# Side-chain swaps in a minibinder for NADH-quinone oxidoreductase

The target is NADH-quinone oxidoreductase from the FCB group, possibly a single domain of it: MIDGIKEQKDPNFYIDDIKERFGEKILDTAHPRQSRIYILVDKKDAPEIVKYIFYEYAGRHSISSGVDTPDGVEILYHMALDNQRDIFINVKTLVPREDFRIESIGKDIPAFEWIEREIHELFGVEFVGHPDIRHLLLADDWPEGKYPMRKDFRKDF

The starting binder is: MDFLELFPNVVEQKEIFVNGKPYYKLFYYDPDGILRTIILSFDDDGYPQYHLHADDDDDEFILID

The predicted pose of the binder on its target:
Amino acid sequence: MIDGIKEQKDPNFYIDDIKERFGEKILDTAHPRQSRIYILVDKKDAPEIVKYIFYEYAGRHSISSGVDTPDGVEILYHMALDNQRDIFINVKTLVPREDFRIESIGKDIPAFEWIEREIHELFGVEFVGHPDIRHLLLADDWPEGKYPMRKDFRKDF
Amino acid sequence: MDFLELFPNVVEQKEIFVNGKPYYKLFYYDPDGILRTIILSFDDDGYPQYHLHADDDDDEFILID
């Protein structure tokens, strides 16, 4: 039995490793609970860092979240570590309103394809390079440019 | 605005409470026929928040701050 594989790692192990590898791309970190790590990054760096967690920590995409804010849409990628009991690494980024797009992770890793479709449909964020942007929750005849989870949404059709 | 009326593919909706705050759980079938869930809430300023929940344990889902 390889003891290192079964041993529960301190959340700071992951924070330290990520800071060492990505340096100033890591804008802020927190672990408000033992099992929850938050990493704040710029949108241009988020796909690379999420992919690193996916491949190097054997992390799986558990869930993602979108929040409309005055400055843009915040996206959280919630990554569960299969080899570590109940540890989540949450990568948080802001997609600002003046440049409302981010590189698609789903173009490279199918596990992210779905959430990107949902966030796009509901908030209007463009996922550059995404292979299949089709409606999931909204009607097939839903008008272009109307995103129901944005604060400025008004149903006028 | 009633966001729940906007989603014709939603087959069920429930109101749940976490620490006294209401959340709205919506169930829909994706194009492959898999049942999926989103959770909606609103912050104190009225901004909607959207969550995909990875498991059925409503007491432990992640809130966006």

Every structure and outcome here is a computed prediction, with no laboratory measurement behind it.

## The fourth strand and the helix beyond it

Does the L52S/I64N mutant lose affinity for the target? No, it is predicted to gain a great deal, and it becomes the parent sequence. Binder L52, in the loop after the fourth strand, pairs its backbone with target S64 and rests against target I115 and E118. Serine keeps the pairing and adds a hydrogen bond to the S64 backbone, so a small polar residue may suit this strand edge. Binder position 64 goes from grazing the target to having no steady contact, while binder P48 gains a backbone bond to target D68. Neither swap can be credited alone.

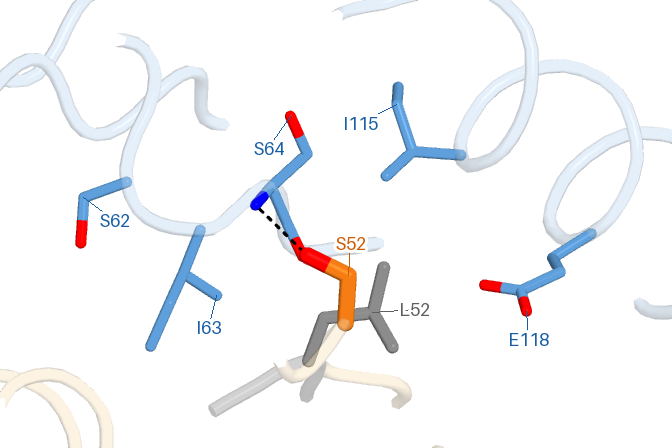
L52S beside target S64, I115 and E118, with the old side chain gray, the new one orange and target residues blue. Each close-up shows one of several predicted models, with close polar atoms joined by dashes; the discussion ignores those that don't recur across predictions.

After P48G/F61Y, does the binder hold the target more or less avidly? Apparently neither: predicted binding is about the same, and the parent sequence stands. In the binder's fourth strand, glycine gives up proline's packing against target D68, M149, R150 and K151, though it keeps the backbone bond to D68 and adds one to M149. In the binder's helix, Y61 retains phenylalanine's contacts with target R36 and F88 and adds hydrogen bonds to target H78 and N90. A loss and a gain may be cancelling.

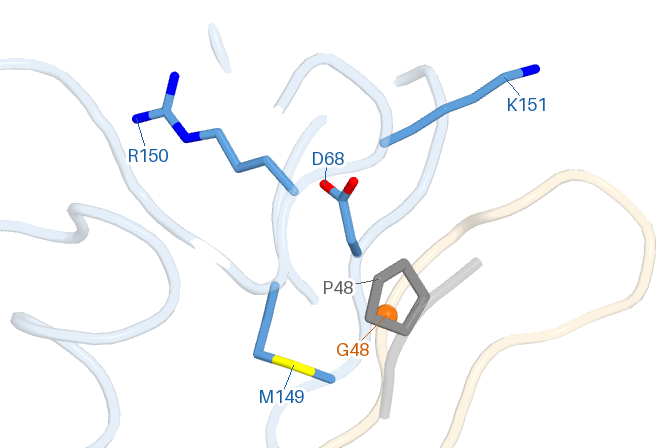
P48G with target D68, M149, R150 and K151.

How does Q49K/F61Y affect the bound state? The modelled complex is stabilised, and both swaps join L52S/I64N in the parent sequence. Binder K49 lies against target V67 just as glutamine did. Y61 still packs on target R36 and F88, and this time its hydroxyl bonds to the backbone of target S35 and D86. These added bonds are a plausible source of the gain, although the lysine may contribute.

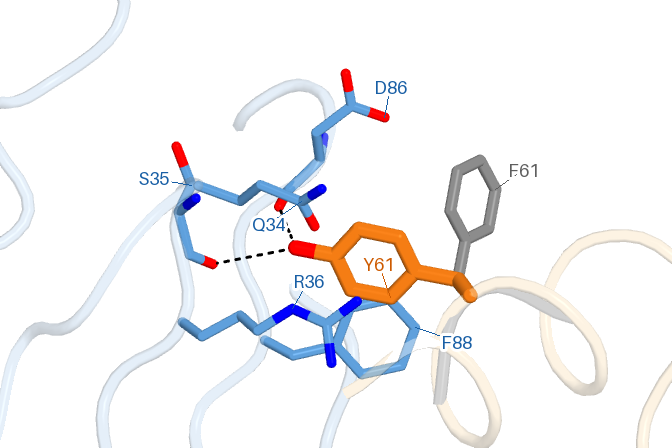
F61Y with target S35, R36, D86 and F88.

Is P48G/H51Y harmful or helpful? Harmful, the prediction suggests, so neither swap is kept. Glycine again forfeits the proline ring's packing on target M149, R150 and K151. Further along the binder's strand, H51 donates or accepts a hydrogen bond with target S65, whereas tyrosine only leans on that residue. Either loss could matter.

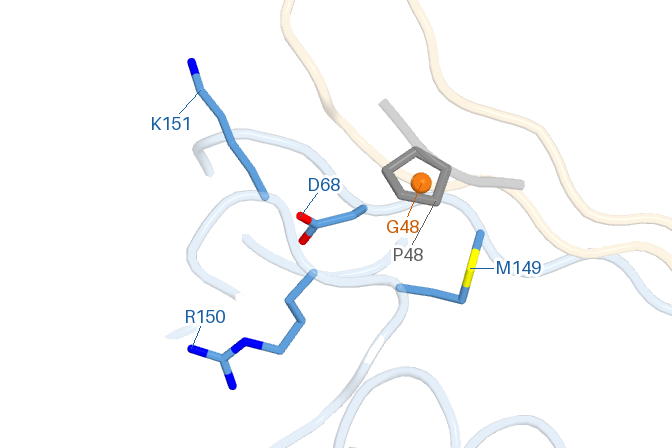
P48G among target D68, M149, R150 and K151.

## The N-terminal loop and the strands

Does L6I/D30T rate as positive, negative or null for predicted affinity? Negative, most likely, and the parent sequence stays. Binder L6 reaches from the N-terminal loop to target W142, F153 and K155. Isoleucine, which branches closer to the backbone, keeps W142 and picks up P148 but lets go of F153 and K155. In the binder's second strand, T30 touches target W114 as aspartate did, so the altered fit at position 6 is the more visible suspect.

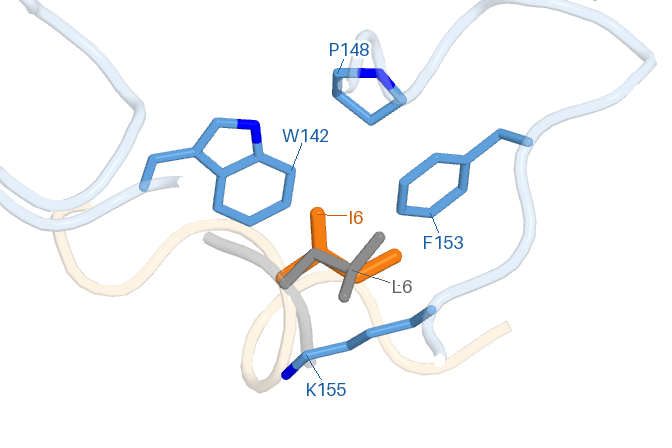
L6I with target W142, P148, F153 and K155.

Does the L6I/P48G mutant lose affinity? Yes, affinity is predicted to fall, and the mutant is set aside. Binder I6 now touches only target W142, and G48 offers backbone bonds in place of proline's packing on target M149 to K151. Both swaps thin the cover over the target's C-terminal stretch, which may explain the decline.

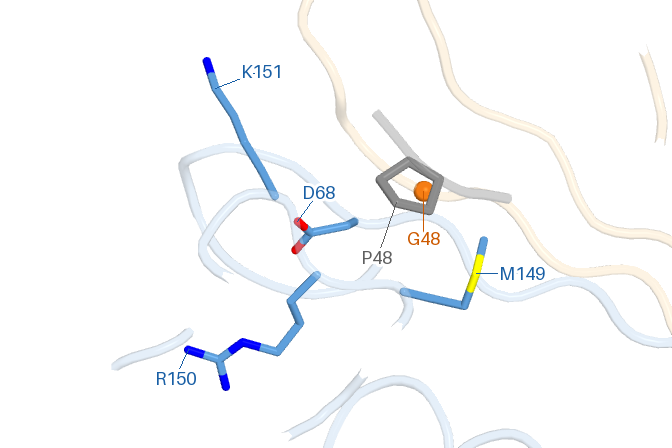
P48G alongside target D68, M149, R150 and K151.

With F3L/P48G, is the target bound more or less avidly? Less avidly in the model, so the parent sequence is unchanged. Neither phenylalanine nor leucine at binder position 3 has a steady target contact here, while G48 sheds the same packing as before. That points toward the missing proline, though an indirect effect of L3 remains possible.

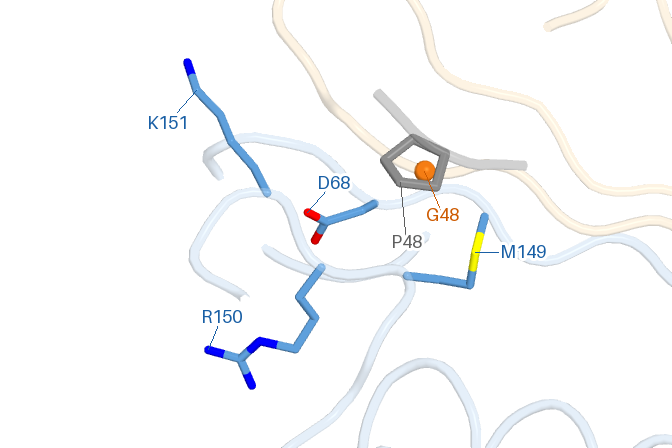
P48G and the neighbouring target residues D68, M149, R150 and K151.

What does P48N/D58S do to the bound state? It is predicted to be strongly destabilised, and both swaps are dropped. Binder N48 keeps the backbone bond to target D68, bonds to the backbone of M149 and touches M149 and K151, but no longer packs on D68 or R150. In the binder's helix, D58 forms a salt bridge with target R60 and a hydrogen bond with target S62. Serine loses both and merely rests on target I63. Removing that charge pair may account for much of the damage.

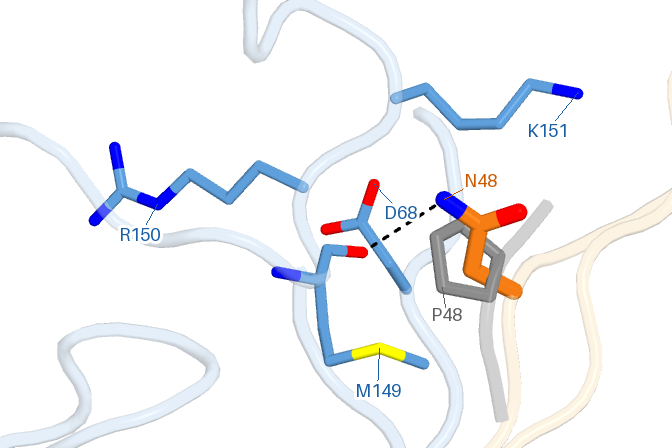
P48N with target D68, M149, R150 and K151.

Is N19D/K25R harmful or helpful? Apparently harmful to predicted binding, and it is not adopted. Binder positions 19, in a loop, and 25, in the second strand, have no steady target contact before or after. Binder N64 loses a backbone bond to target R36, but the contacts do not really explain this result.

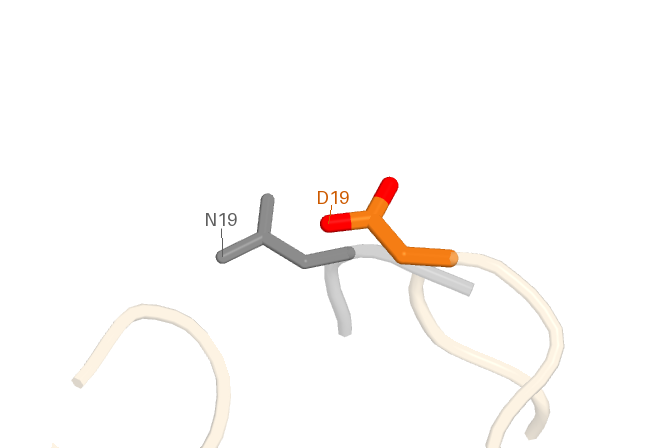
N19D, with no target residue close enough to be drawn.

## Loop, strand and helix contacts across the interface

Is N9L/Y61F positive, negative or null for affinity? Strongly negative, by prediction, so the parent sequence holds. Binder N9 hydrogen-bonds to the backbone of target L136 and packs on L137, whereas leucine only brushes them. Binder F61 still lies against target R36 and F88, and reaches I63 and H78, but has no hydroxyl for the backbone of S35 and D86. Each swap removes a polar link to the target's backbone, which greasy contact seems unable to replace.

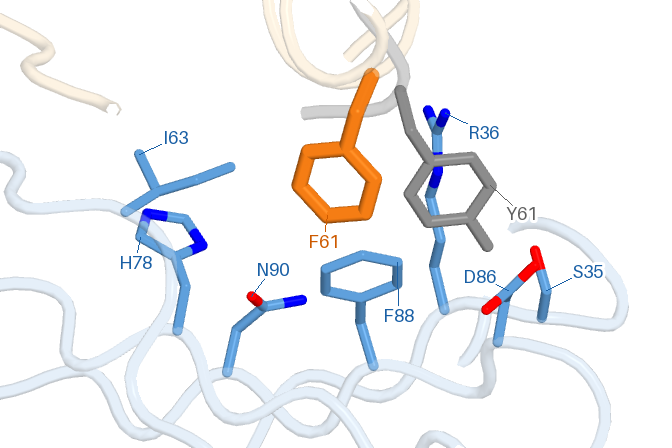
Y61F with target S35, R36, I63, H78, D86 and F88.

Does M1Q/I38L cost affinity? Yes, a loss is expected, and the swaps are discarded. Binder position 1 has no steady target contact either way, and L38 in the third strand meets target E118 and L137 just as isoleucine does. Elsewhere, binder Y47 comes away from target D68, T69 and P70. A small shift in seating may be responsible, since the swapped residues' own contacts offer no explanation.

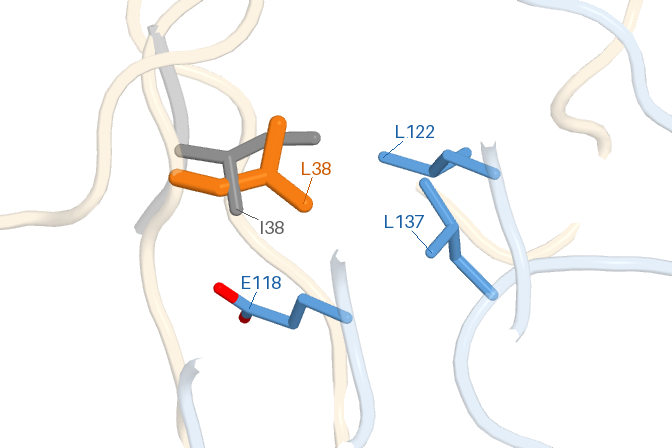
I38L with target E118, L122 and L137.

After L6Y/A54G, is binding more or less avid? Less avid, according to the prediction, and the parent sequence remains. Binder Y6 touches target W142 and K155 but misses F153, as isoleucine did. In the loop before the binder's helix, glycine lacks the methyl group that A54 sets against target S62 and I63, and scarcely meets them. Poorer packing at either site could be the cause.

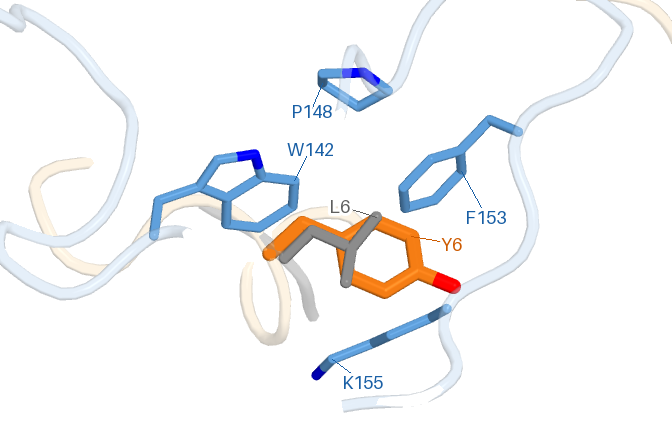
L6Y with target W142, P148, F153 and K155.

How does R36E/I62Y bear on the bound state? The computed complex is greatly destabilised, and neither swap carries forward. Binder position 36 stays against target W114, but its reversed charge may be unwelcome near target E118. In the helix, binder I62 packs on target I63, H78 and F88, while tyrosine trades H78 for target S62. Binder A54 also loses target S62 and I63, hinting that the larger ring disturbs the local fit.

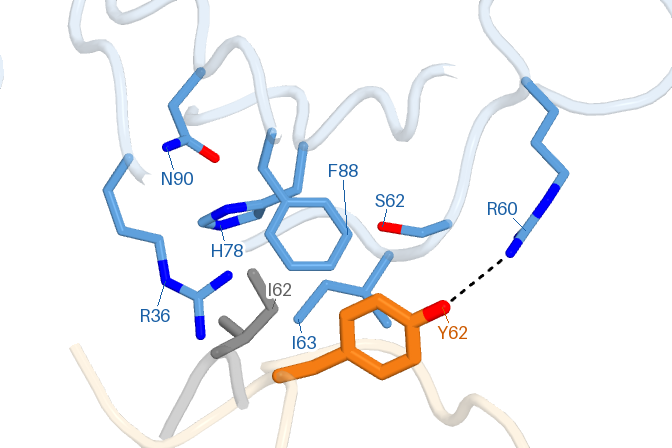
I62Y with target R60, S62, I63, H78 and F88.

## The C-terminal residues, their helix and other sites

Is P48G/D65Q harmful or helpful? Harmful in the model, so it is left behind. Binder G48 once more lacks proline's packing. The binder's last residue, D65, forms a salt bridge with target R36 and a hydrogen bond with target Y38, and neutral glutamine hardly touches either. An acid seems to suit this spot, though its share of the loss is uncertain.

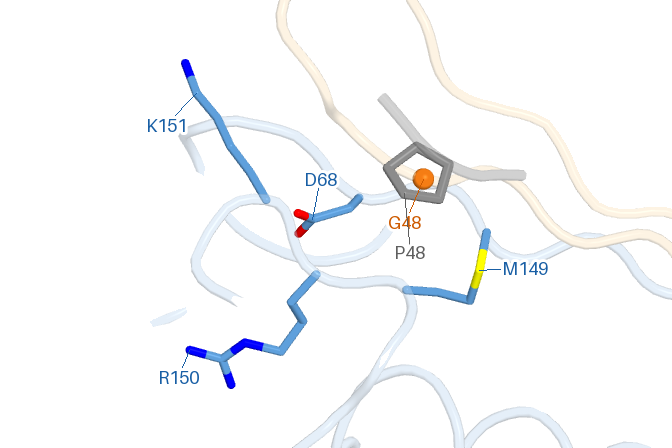
P48G next to target D68, M149, R150 and K151.

Does M1L/N64A count as positive, negative or null? Most likely negative for predicted affinity, leaving the parent sequence in place. Binder position 1 again has no steady contact. Binder N64 bonds through its backbone to target R36, and with alanine that bond disappears. Alanine has the same backbone groups, so asparagine may help indirectly by shaping the tail.

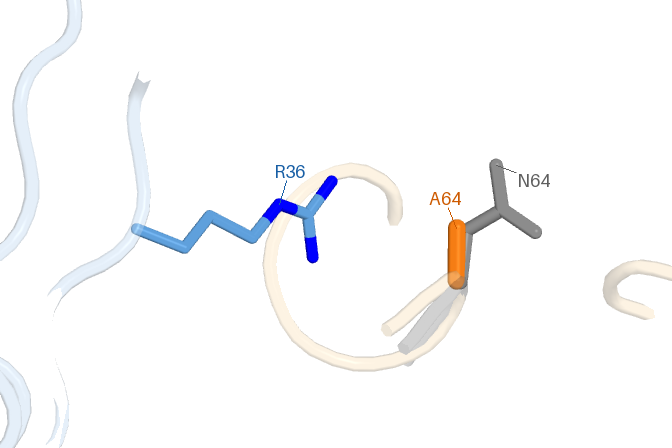
N64A with target R36.

Does the F3S/Y61W mutant lose affinity? Yes, it is predicted to, and it is not retained. Binder position 3 has no steady target contact in either form. W61 keeps the backbone bond to target R36 and packs on target R85 and F88, but tyrosine's bonds to S35 and D86 vanish. As with phenylalanine, an aromatic ring alone appears to be insufficient.

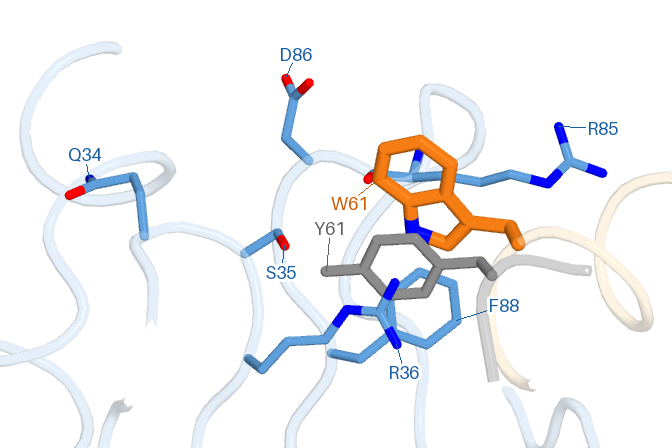
Y61W with target S35, R36, R85, D86 and F88.

After Y61Q/D65Y, does the binder grip more or less avidly? Far less avidly, the model suggests, so the parent sequence is kept. Binder Q61 only skims target F88, losing the ring's packing and the hydrogen bonds. Binder Y65 leaves target R36 and Y38 to bond with target S65 and lie against L76 and H78. Binder D58 also loses target R60 and S62, so the whole helix seems to have loosened.

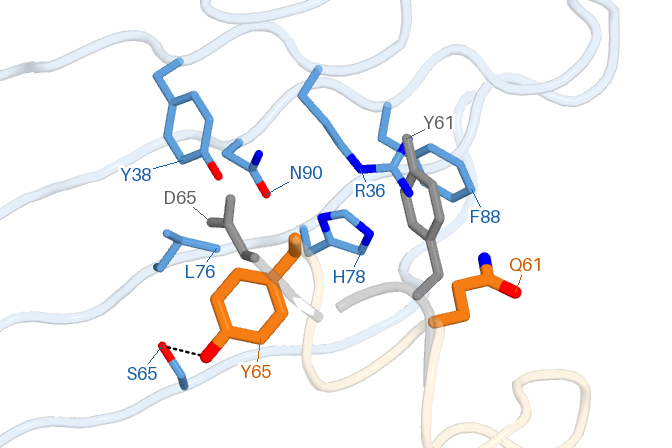
D65Y and Y61Q with target R36, Y38, S65, L76, H78 and F88, the old binder laid onto the new pose.

What is the impact of M1D/I62Y on the bound state? It is severely destabilised in the prediction, and both swaps are rejected. Binder position 1 makes no steady contact before or after. Y62 keeps isoleucine's contacts with target I63, H78 and F88, adds S62 and bonds to R60, yet distant binder Y47 leaves target D68, T69 and P70. Both mutants containing I62Y fare badly, suggesting that the bulky ring gains local contacts at the expense of overall fit.

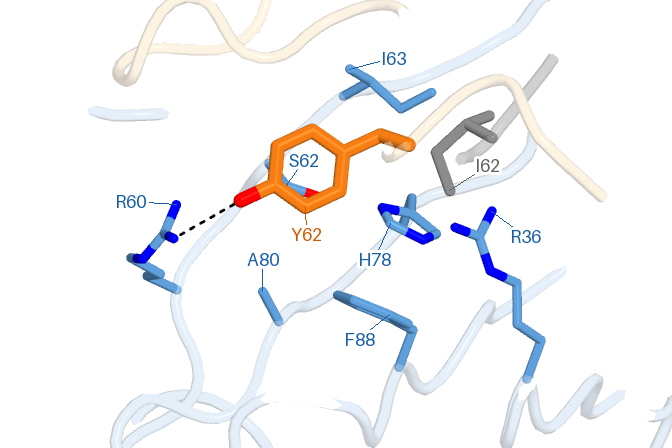
I62Y among target R60, S62, I63, H78 and F88.

## What the target asks of a binder

The best design overall is Q49K/L52S/F61Y/I64N, predicted to bind far better than the starting binder: MDFLELFPNVVEQKEIFVNGKPYYKLFYYDPDGILRTIILSFDDDGYPKYHSHADDDDDEYILND

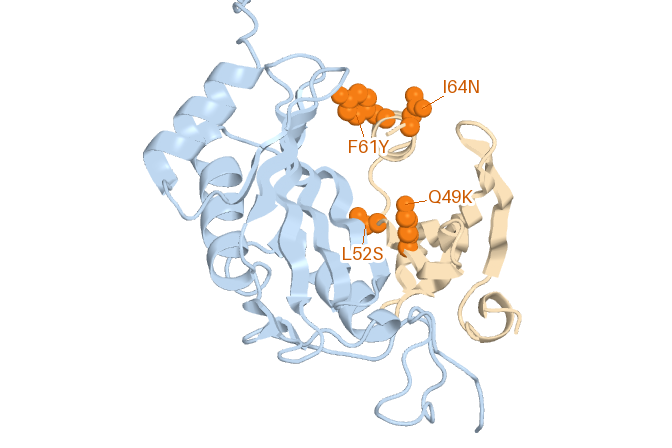
The whole final complex, with the target pale blue, the binder pale orange and the side chains that differ from the start shown as orange spheres.

The predictions favor a binder that pairs its backbone with target S64, G66 and D68 through positions 52, 50 and 48. Along this stretch they favor proline at 48 for packing on target M149 to K151, a hydrogen-bonding histidine at 51 and a small polar serine at 52. Binder Y50 fits against target E118, I119, L122 and F123, while F7 and Y28 cover target L137, though none of these three is varied.

In the N-terminal loop, the preferred residues are leucine at 6, against target W142 and F153, and asparagine at 9, bonded to the backbone of target L136. At the other end, the models favor alanine at 54, compact hydrophobic isoleucine at 62 and asparagine at 64. They also favor tyrosine at 61, which supplies both a ring and a hydroxyl, and acids at 58 and 65 facing target R60 and R36.

The changes to avoid are removing the proline, neutralising those acids, enlarging position 62 and giving up polar links to the target's backbone. Because every mutant carries two swaps, these preferences are inferences, best supported where a pattern recurs, as at binder positions 6, 48, 61 and 62.